# A nanobody against a DPANN OB domain-containing protein

The target is an OB domain-containing protein from the DPANN group.

Target sequence: MEEDVGEKQKMIRRAPAVSVRVKDIKENFGRVSFTGTIITKNPEISSIIVDDEAAKILVLINDEASFSALKEGQYVRTFGKVMGTGDEIEIIADFVQDFSKIDRELYKKVFY

Starting nanobody, numbered sequentially rather than by an antibody scheme: EVQLVESGGGLVQAGGSLRLSCVASGITSSTSAMAWYRQPPGNERDWVATILTLPAKYADSVKGRFTVSRDNAKNTLYLQMNSLEPEDTATYYCWDLMALIWGQGTLVTVSS

In silico complex, binder last:
């Protein structure tokens, strides 16, 4: 991964999202990625709730086509920006990736 | 378990104002992701507003007239309703997006 350091000036710029467990997400983490199951879709505000078996978090999805394609029960990887303060945080998704074909047990052993 | 109790409903003349309250209690409740819905007599339940850590979102029919707010010290969600119209007559419910729990509702009647 590369990081945009200082006033560069040229370089590249964007750090990848930090891979985390939902319970560990803090307000100052910037961009994160995490996996979990969609347990609820709320179409009125284009949001989902993602549950990684230890904690739940609300994810806002601004792209309506992407939101419409998601389903309750789907296992996903979410990339997004942490918003809020303290215990009241949400994610504004950059995108949500279908992870239903991944072996969850193997993934947990490798990355968590 | 989370419990939600709405109050503040009543009879009000068109053009008037009313403030509803929703008190949340329970083991894991917070007011970080709460919503108001309403059910007009003989009709389906409609979304009114949602409060998050981001700016609140409102249904088009209430924008500019209704304001949602909260007092986290009291675990209370408020709905300030101004410029009420007879079409606002409904039972108003609060909804906890994270706990997936409805309140019991409070009736608002707006007379002409």
């Amino acid at each position: 991964m590369e990081e945009d350091v200082g006033e560069k000036q040229k370089m590249i710029r964007r750090a990848p999202a930090v891979s985390v467990r939902v319970k560990d997400i803090k307000e100052n983490f910037g961009r994160v990625s995490f996996t979990g199951t969609i347990i609820t879709k709320n179409p009125e505000i284009s949001s989902i709730i993602v549950d990684d078996e230890a904690a739940k978090i609300l994810v806002l999805i601004n792209d309506e086509a992407s939101f419409s394609a998601l389903k309750e029960g789907q296992y996903v990887r979410t990339f997004g920006k942490v918003m809020g303060t303290g215990d009241e945080i949400e994610i504004i998704a950059d995108f949500v990736q279908d992870f239903s074909k991944i072996d969850r047990e193997l993934y947990k052993k490798v990355f968590y | 378990e989370v419990q939600l109790v709405e109050s503040g409903g009543g009879l009000v003349q068109a053009g008037g104002s009313l403030r509803l309250s929703c008190v949340a209690s329970g083991i894991t409740s917070s007011t970080s992701a709460m919503a108001w819905y309403r059910q007009p007599p003989g009709n389906e339940r409609d979304w009114v507003a949602t409060i998050l850590t981001l700016p609140a979102k409102y249904a088009d029919s209430v924008k500019g007239r209704f304001t949602v707010s909260r007092d986290n010290a009291k675990n209370t969600l408020y709905l300030q309703m101004n410029s009420l119209e007879p079409e606002d007559t409904a039972t108003y419910y609060c909804w906890d997006l994270m706990a997936l729990i409805w309140g019991q509702g409070t009736l608002v009647t707006v007379s002409s």

Every structure and effect described here comes from computational prediction, with no laboratory measurement.

## The CDR loops around target L58 and L60

Step 1 makes the replacement M98->W in the binder's CDR3. As far as binding the target goes, it is predicted to be detrimental. The methionine lies against target I49, K56 and L58, whereas the tryptophan variant cannot be placed reliably on the target. A flexible nonpolar chain may fit this surface better than a broad, rigid ring. The starting design remains the current lead.

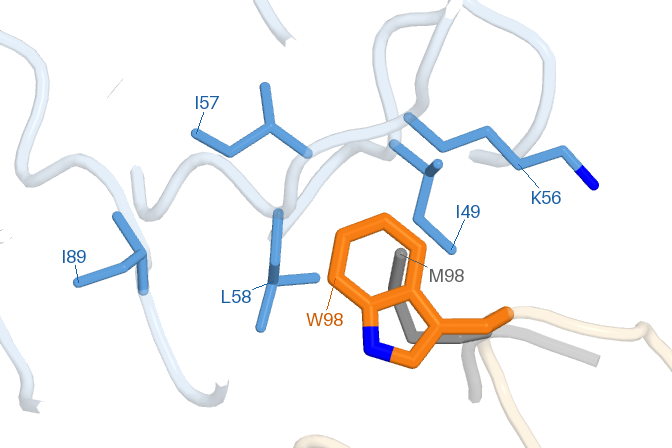
Binder M98->W beside target I49, K56 and L58, with the old side chain in gray, the new one in orange and target residues in blue. Dashes in these pictures mark polar contacts in a single prediction; only those that persist from model to model count as bonds in the text.

Step 2 combines A33->P, L52->W, L54->Y and L97->G. Our model estimates that together they diminish binding. In the current lead, binder L52 and L54 cover a hydrophobic patch of target I45, L60, M83 and I92, while A33 and L97 only graze the target. The variant has no dependable bound arrangement, and the loss cannot be assigned to any one replacement.

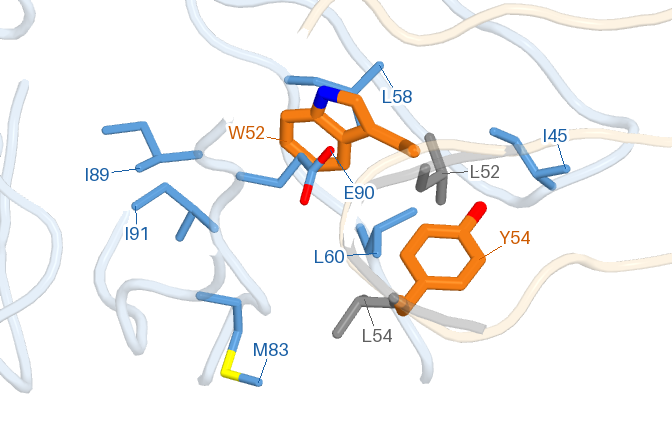
Binder L52->W and L54->Y, overlaid on the earlier design's pose, near target I45, L60 and M83.

Step 3 tries L97->F. Within the binder, this change decreases predicted affinity for the target. The leucine lightly touches target N42, I45, I49 and L58, and phenylalanine leaves the docking uncertain. Loose contact apparently does not mean there is room for a ring.

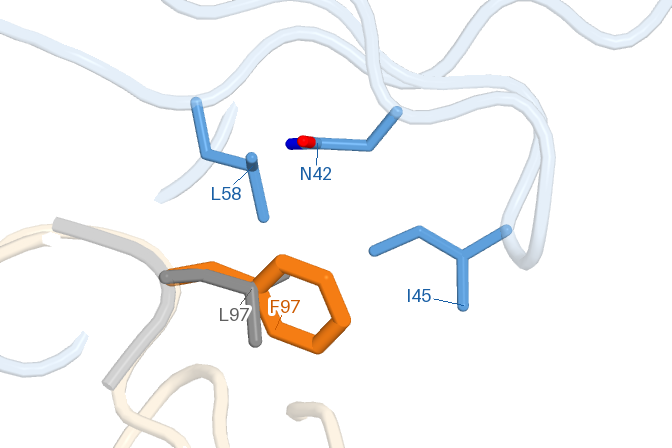
Binder L97->F beside target N42, I45 and L58.

Step 4 is L52->E, in CDR2. Here the replacement lowers predicted binding. The leucine rests on target I45 and L60, but no convincing complex emerges with glutamate, plausibly because burying a charge against hydrocarbon side chains is costly.

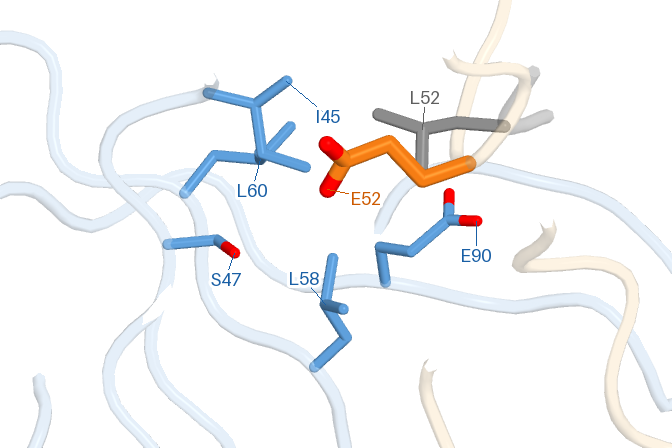
Binder L52->E, overlaid on the earlier design's pose, near target I45, L58 and L60.

## The strand bearing target E88 and E90

Step 5 introduces A33->Q in CDR1. For binding the target, it is predicted to be beneficial. Alanine only brushes target L58, while the longer glutamine reaches target E90 and forms a hydrogen bond. An amide is a natural donor to a carboxylate, which probably explains the gain. This variant becomes the current lead.

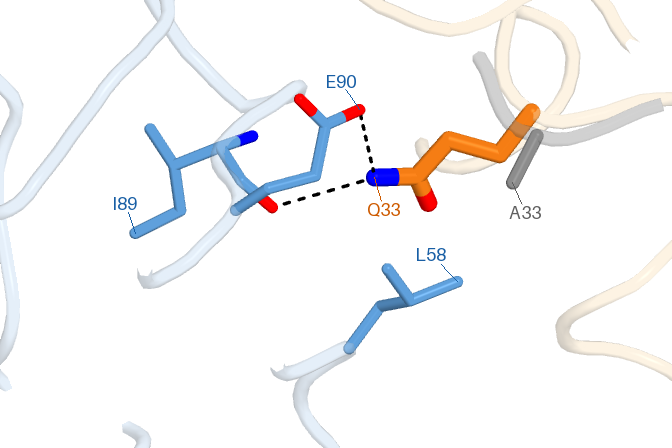
Binder A33->Q beside target L58, I89 and E90.

Step 6 makes the neighboring replacement S32->R. Our model estimates that binding is essentially unchanged. Serine sits against target E88, whereas arginine only skims D87 and E88. Despite the complementary charges, no salt bridge appears, and the replacement is not kept.

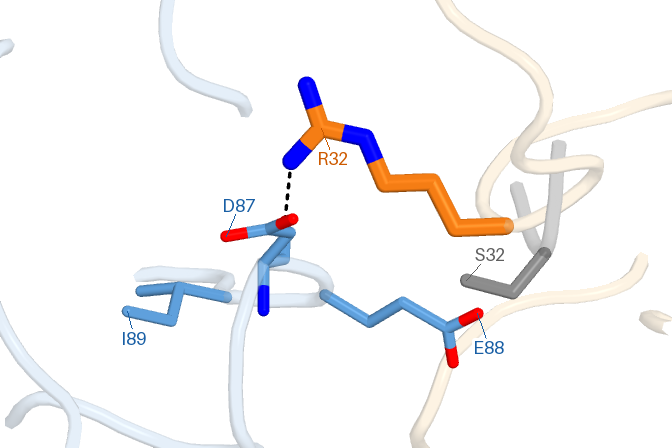
Binder S32->R near target D87 and E88.

Step 7 is T53->I, in CDR2. This change increases the binder's predicted affinity for the target. Isoleucine gives up threonine's side-chain hydrogen bond to target E90 and its contact with G84, but keeps the backbone bond to E90 and the packing against E88 and E90. Nearby, binder L54 gains its own backbone bond to E90, and binder L52 exchanges contact with target I45 for E90. The benefit may therefore come from how the whole loop settles along the strand. I53 joins Q33 in the current lead.

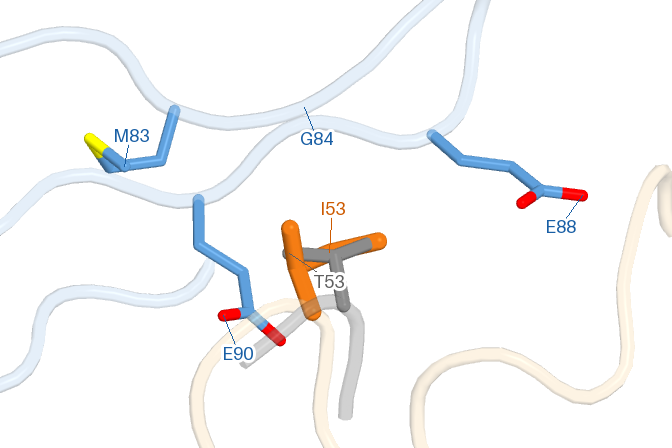
Binder T53->I beside target G84, E88 and E90.

Step 8 combines S29->R, S30->G, I53->T and L97->F. Here predicted binding falls sharply. Binder S30 and I53 had both leaned on target E88, with S29 just reaching D87, and the variant has no well-defined position on the target. The set reverses step 7 and repeats the unfavorable step 3, though the share of each replacement is unknown.

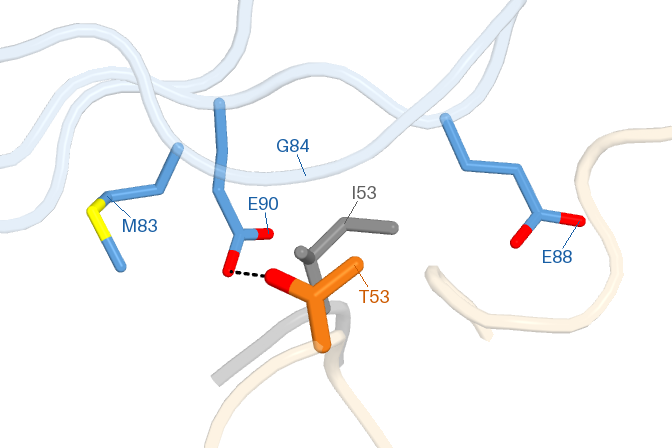
Binder I53->T beside target G84, E88 and E90.

## The nonpolar surface around target I45

Step 9 removes a side chain with L52->G. As far as binding goes, this is predicted to be highly detrimental. In the current lead, the leucine contacts target L58, L60 and E90, and without it the model finds no reliable complex. Together with the glutamate result, this suggests that the position needs nonpolar bulk.

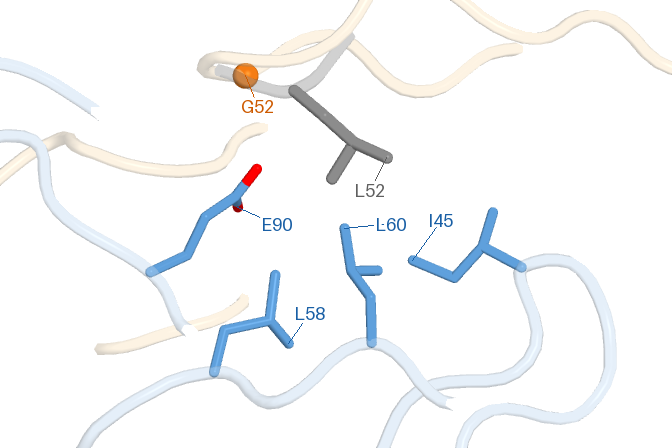
Binder L52->G near target L58, L60 and E90.

Step 10 brings together T50->N, I53->T, L54->T and L97->Q. Our model estimates that they greatly diminish binding. The original residues meet a largely nonpolar surface, including target I45 under binder T50 and target L60, M83 and I92 under binder L54. All four replacements add polarity, which may be why the docking becomes uncertain, but their effects cannot be separated.

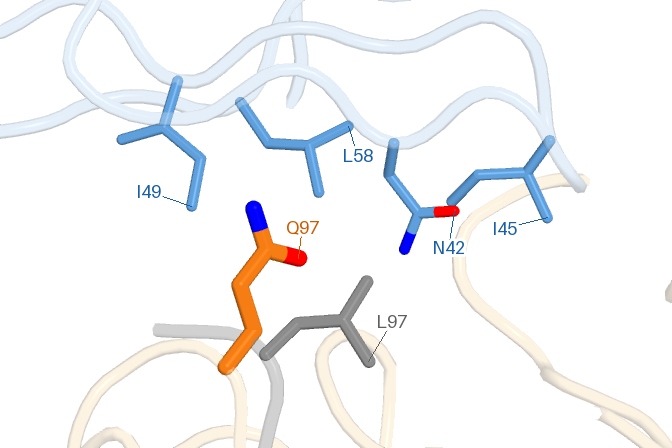
Binder L97->Q, overlaid on the earlier design's pose, near target N42, I45, I49 and L58.

Step 11 tries L97->I. This change does not appreciably alter the binder's predicted affinity. Isoleucine keeps light contact with target I45, I49 and L58 and loses it with N42, while binder I53 picks up target G84 and I89. An aliphatic side chain of the same size seems to be tolerated. The current lead retains L97.

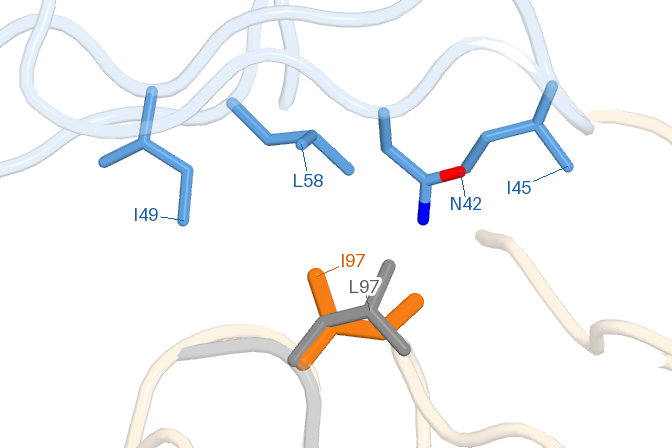
Binder L97->I near target N42, I45, I49 and L58.

Step 12 is T50->H. Here the replacement lowers predicted binding steeply. Threonine fits against target I45, and the histidine variant yields no trustworthy placement. The ring may be too large for the site.

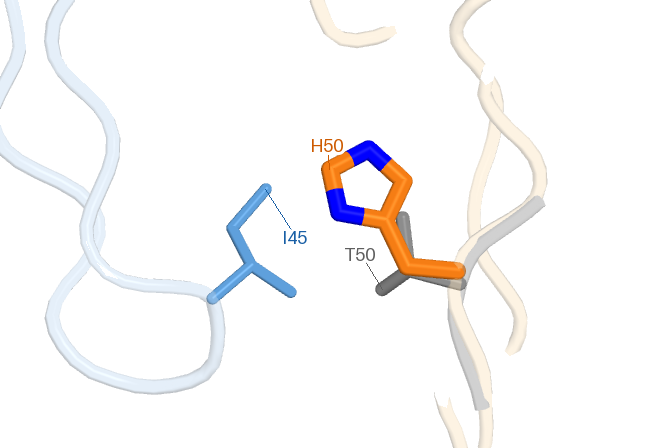
Binder T50->H beside target I45.

## The CDR1 rim near target D87

Step 13 makes the replacement S29->G. For binding the target, it is predicted to be neutral. The serine's faint contact with target D87 disappears, and binder I53 gains contact with target I89. Position 29 appears peripheral, and the current lead keeps its serine.

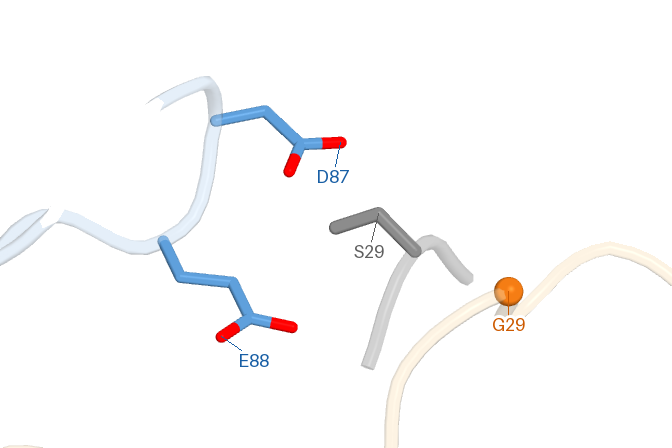
Binder S29->G near target D87 and E88.

## CDR3 against target I49 and K56

Step 14 tests M98->Q. Our model estimates that it strongly diminishes binding. In the current lead, methionine nestles against target I49, K56 and I57 and makes a backbone hydrogen bond to K56. Glutamine loses that bond and only grazes I49, K56 and L58. Since the two side chains are similar in length, polarity is the likely cause.

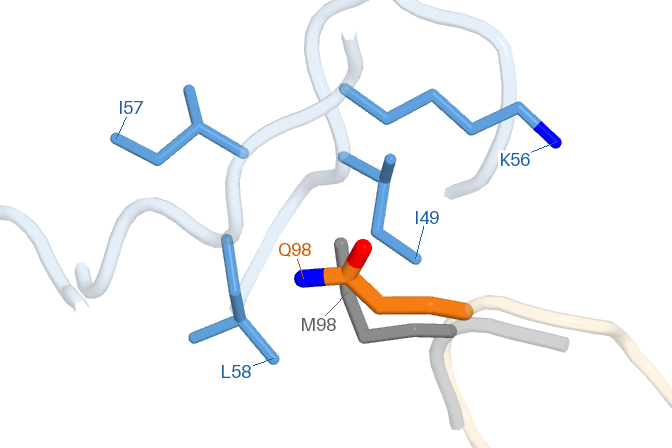
Binder M98->Q beside target I49, K56, I57 and L58.

Step 15 is M98->Y. This change decreases the binder's predicted affinity for the target. Tyrosine covers target I49, K56, I57 and L58 and hydrogen-bonds to the L58 backbone. However, the backbone bond to K56 is gone, as is the packing of binder S32 against target E88. As with tryptophan, a rigid ring may disturb the seating of the binder, even where it makes contacts of its own. M98 stays.

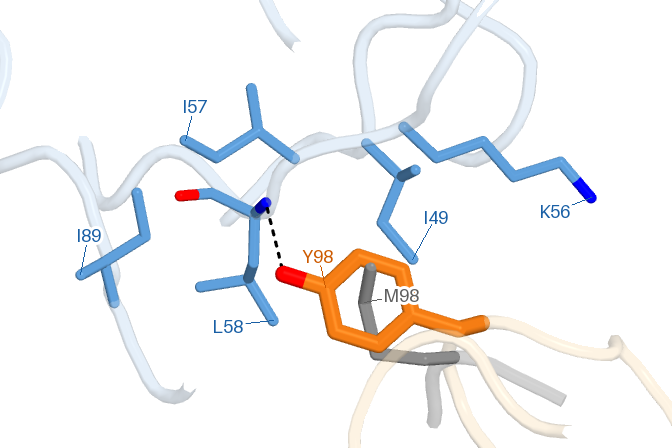
Binder M98->Y beside target I49, K56, I57 and L58.

## CDR2 and the flanking contacts

Step 16 tries T50->V. Here predicted binding drops sharply. Threonine's contact with target I45 gives way to an uncertain complex, although valine has nearly the same shape and should suit a nonpolar neighbor. The contacts do not explain this result, which hints at a structural role for the threonine hydroxyl.

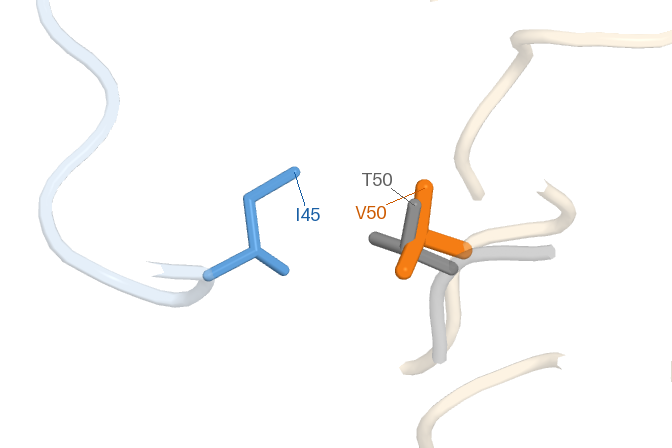
Binder T50->V beside target I45.

Step 17 combines Q33->A, I53->A, L54->I and L100->K. As far as binding the target goes, the set is predicted to be very detrimental. It removes the glutamine that hydrogen-bonds to target E90 and the I89 backbone, and trims the isoleucine lying on E88 and E90. It also alters the residues facing target M83 and T40. No reliable complex remains. Losing both earlier gains is a plausible cause, but no replacement is tested alone.

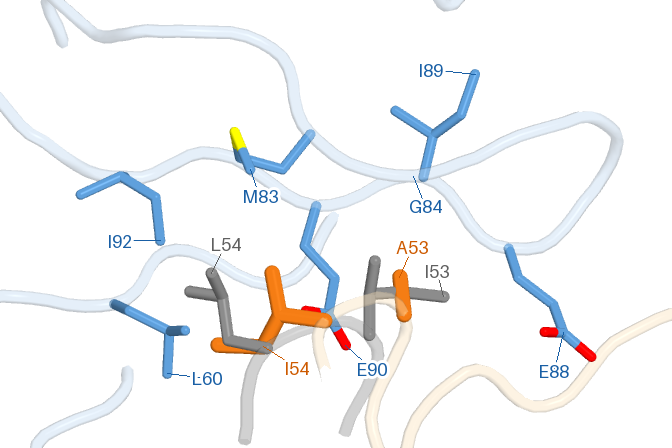
Binder I53->A and L54->I near target L60, M83, E88, E90 and I92.

Step 18 combines L54->V, P55->G, A56->T and L100->K. Our model estimates that they boost binding. Valine preserves leucine's contacts with target L60, M83 and I92 and the backbone bond to E90. Where binder L100 scarcely reached target T40, lysine lies against it and forms a hydrogen bond. Positions 55 and 56 make no lasting target contact before or after, though they may influence the loop's shape.

Elsewhere, binder L52 regains target I45 and releases E90, binder I53 gains target I89, and framework W47 of the binder loses target I45. The new bond to T40 is an appealing explanation, but the credit belongs to the set, and all four replacements enter the current lead.

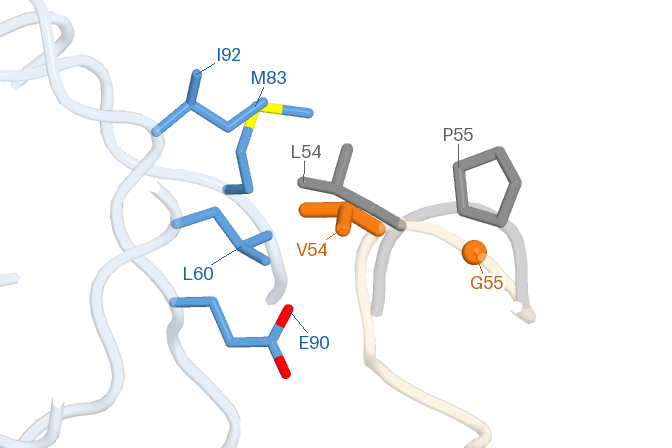
Binder L54->V and P55->G, with target L60, M83, E90 and I92.

Step 19 is S30->Y, in CDR1. This change leaves the binder's predicted affinity about the same. Serine's hydrogen bond to target E88 is exchanged for tyrosine packing against the same residue, apparently an even trade. The current lead keeps S30.

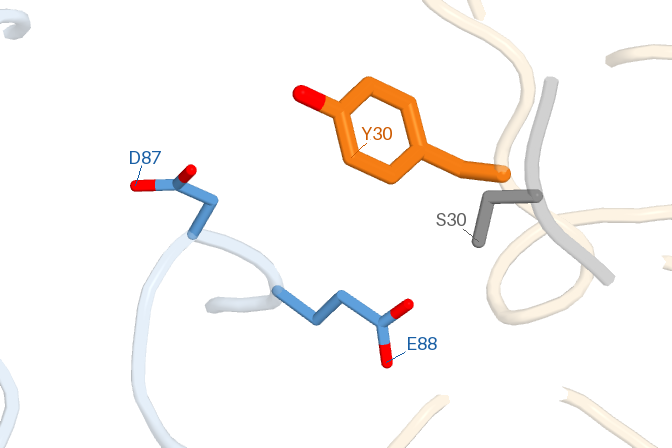
Binder S30->Y near target D87 and E88.

## The interface as a whole

The best design is the one from step 18, carrying A33->Q, T53->I, L54->V, P55->G, A56->T and L100->K. Its predicted binding is far better than that of the starting nanobody, and its interface is modelled with moderate confidence.

Final sequence: EVQLVESGGGLVQAGGSLRLSCVASGITSSTSQMAWYRQPPGNERDWVATILIVGTKYADSVKGRFTVSRDNAKNTLYLQMNSLEPEDTATYYCWDLMAKIWGQGTLVTVSS

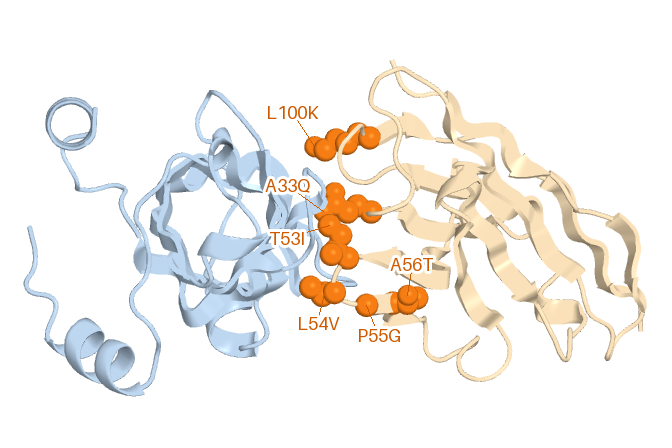
The whole final complex, with the target in pale blue, the binder in pale orange and the side chains that differ from the start as orange spheres.

The predictions favor a binder that covers the target's hydrophobic face with medium-sized nonpolar side chains. Binder L52 lies on target I45, L58 and L60, valine or leucine at 54 meets target L60, M83 and I92, and flexible M98 fits against target I49, K56 and I57. Position 50 prefers threonine, even over valine, while position 97 accepts leucine or isoleucine.

Along the target's acidic strand, the predictions favor glutamine at 33 as a hydrogen-bond donor to E90, isoleucine at 53, and backbone bonds from 53 and 54 to E90. Lysine at 100 can engage target T40, although its benefit is seen only together with V54, G55 and T56. Binder positions 29, 30 and 32 tolerate the single replacements tried but gain nothing from them.

The changes to avoid, by these predictions, are aromatic rings at 50, 97 and 98, a negative charge or a missing side chain at 52, and a polar amide in place of M98.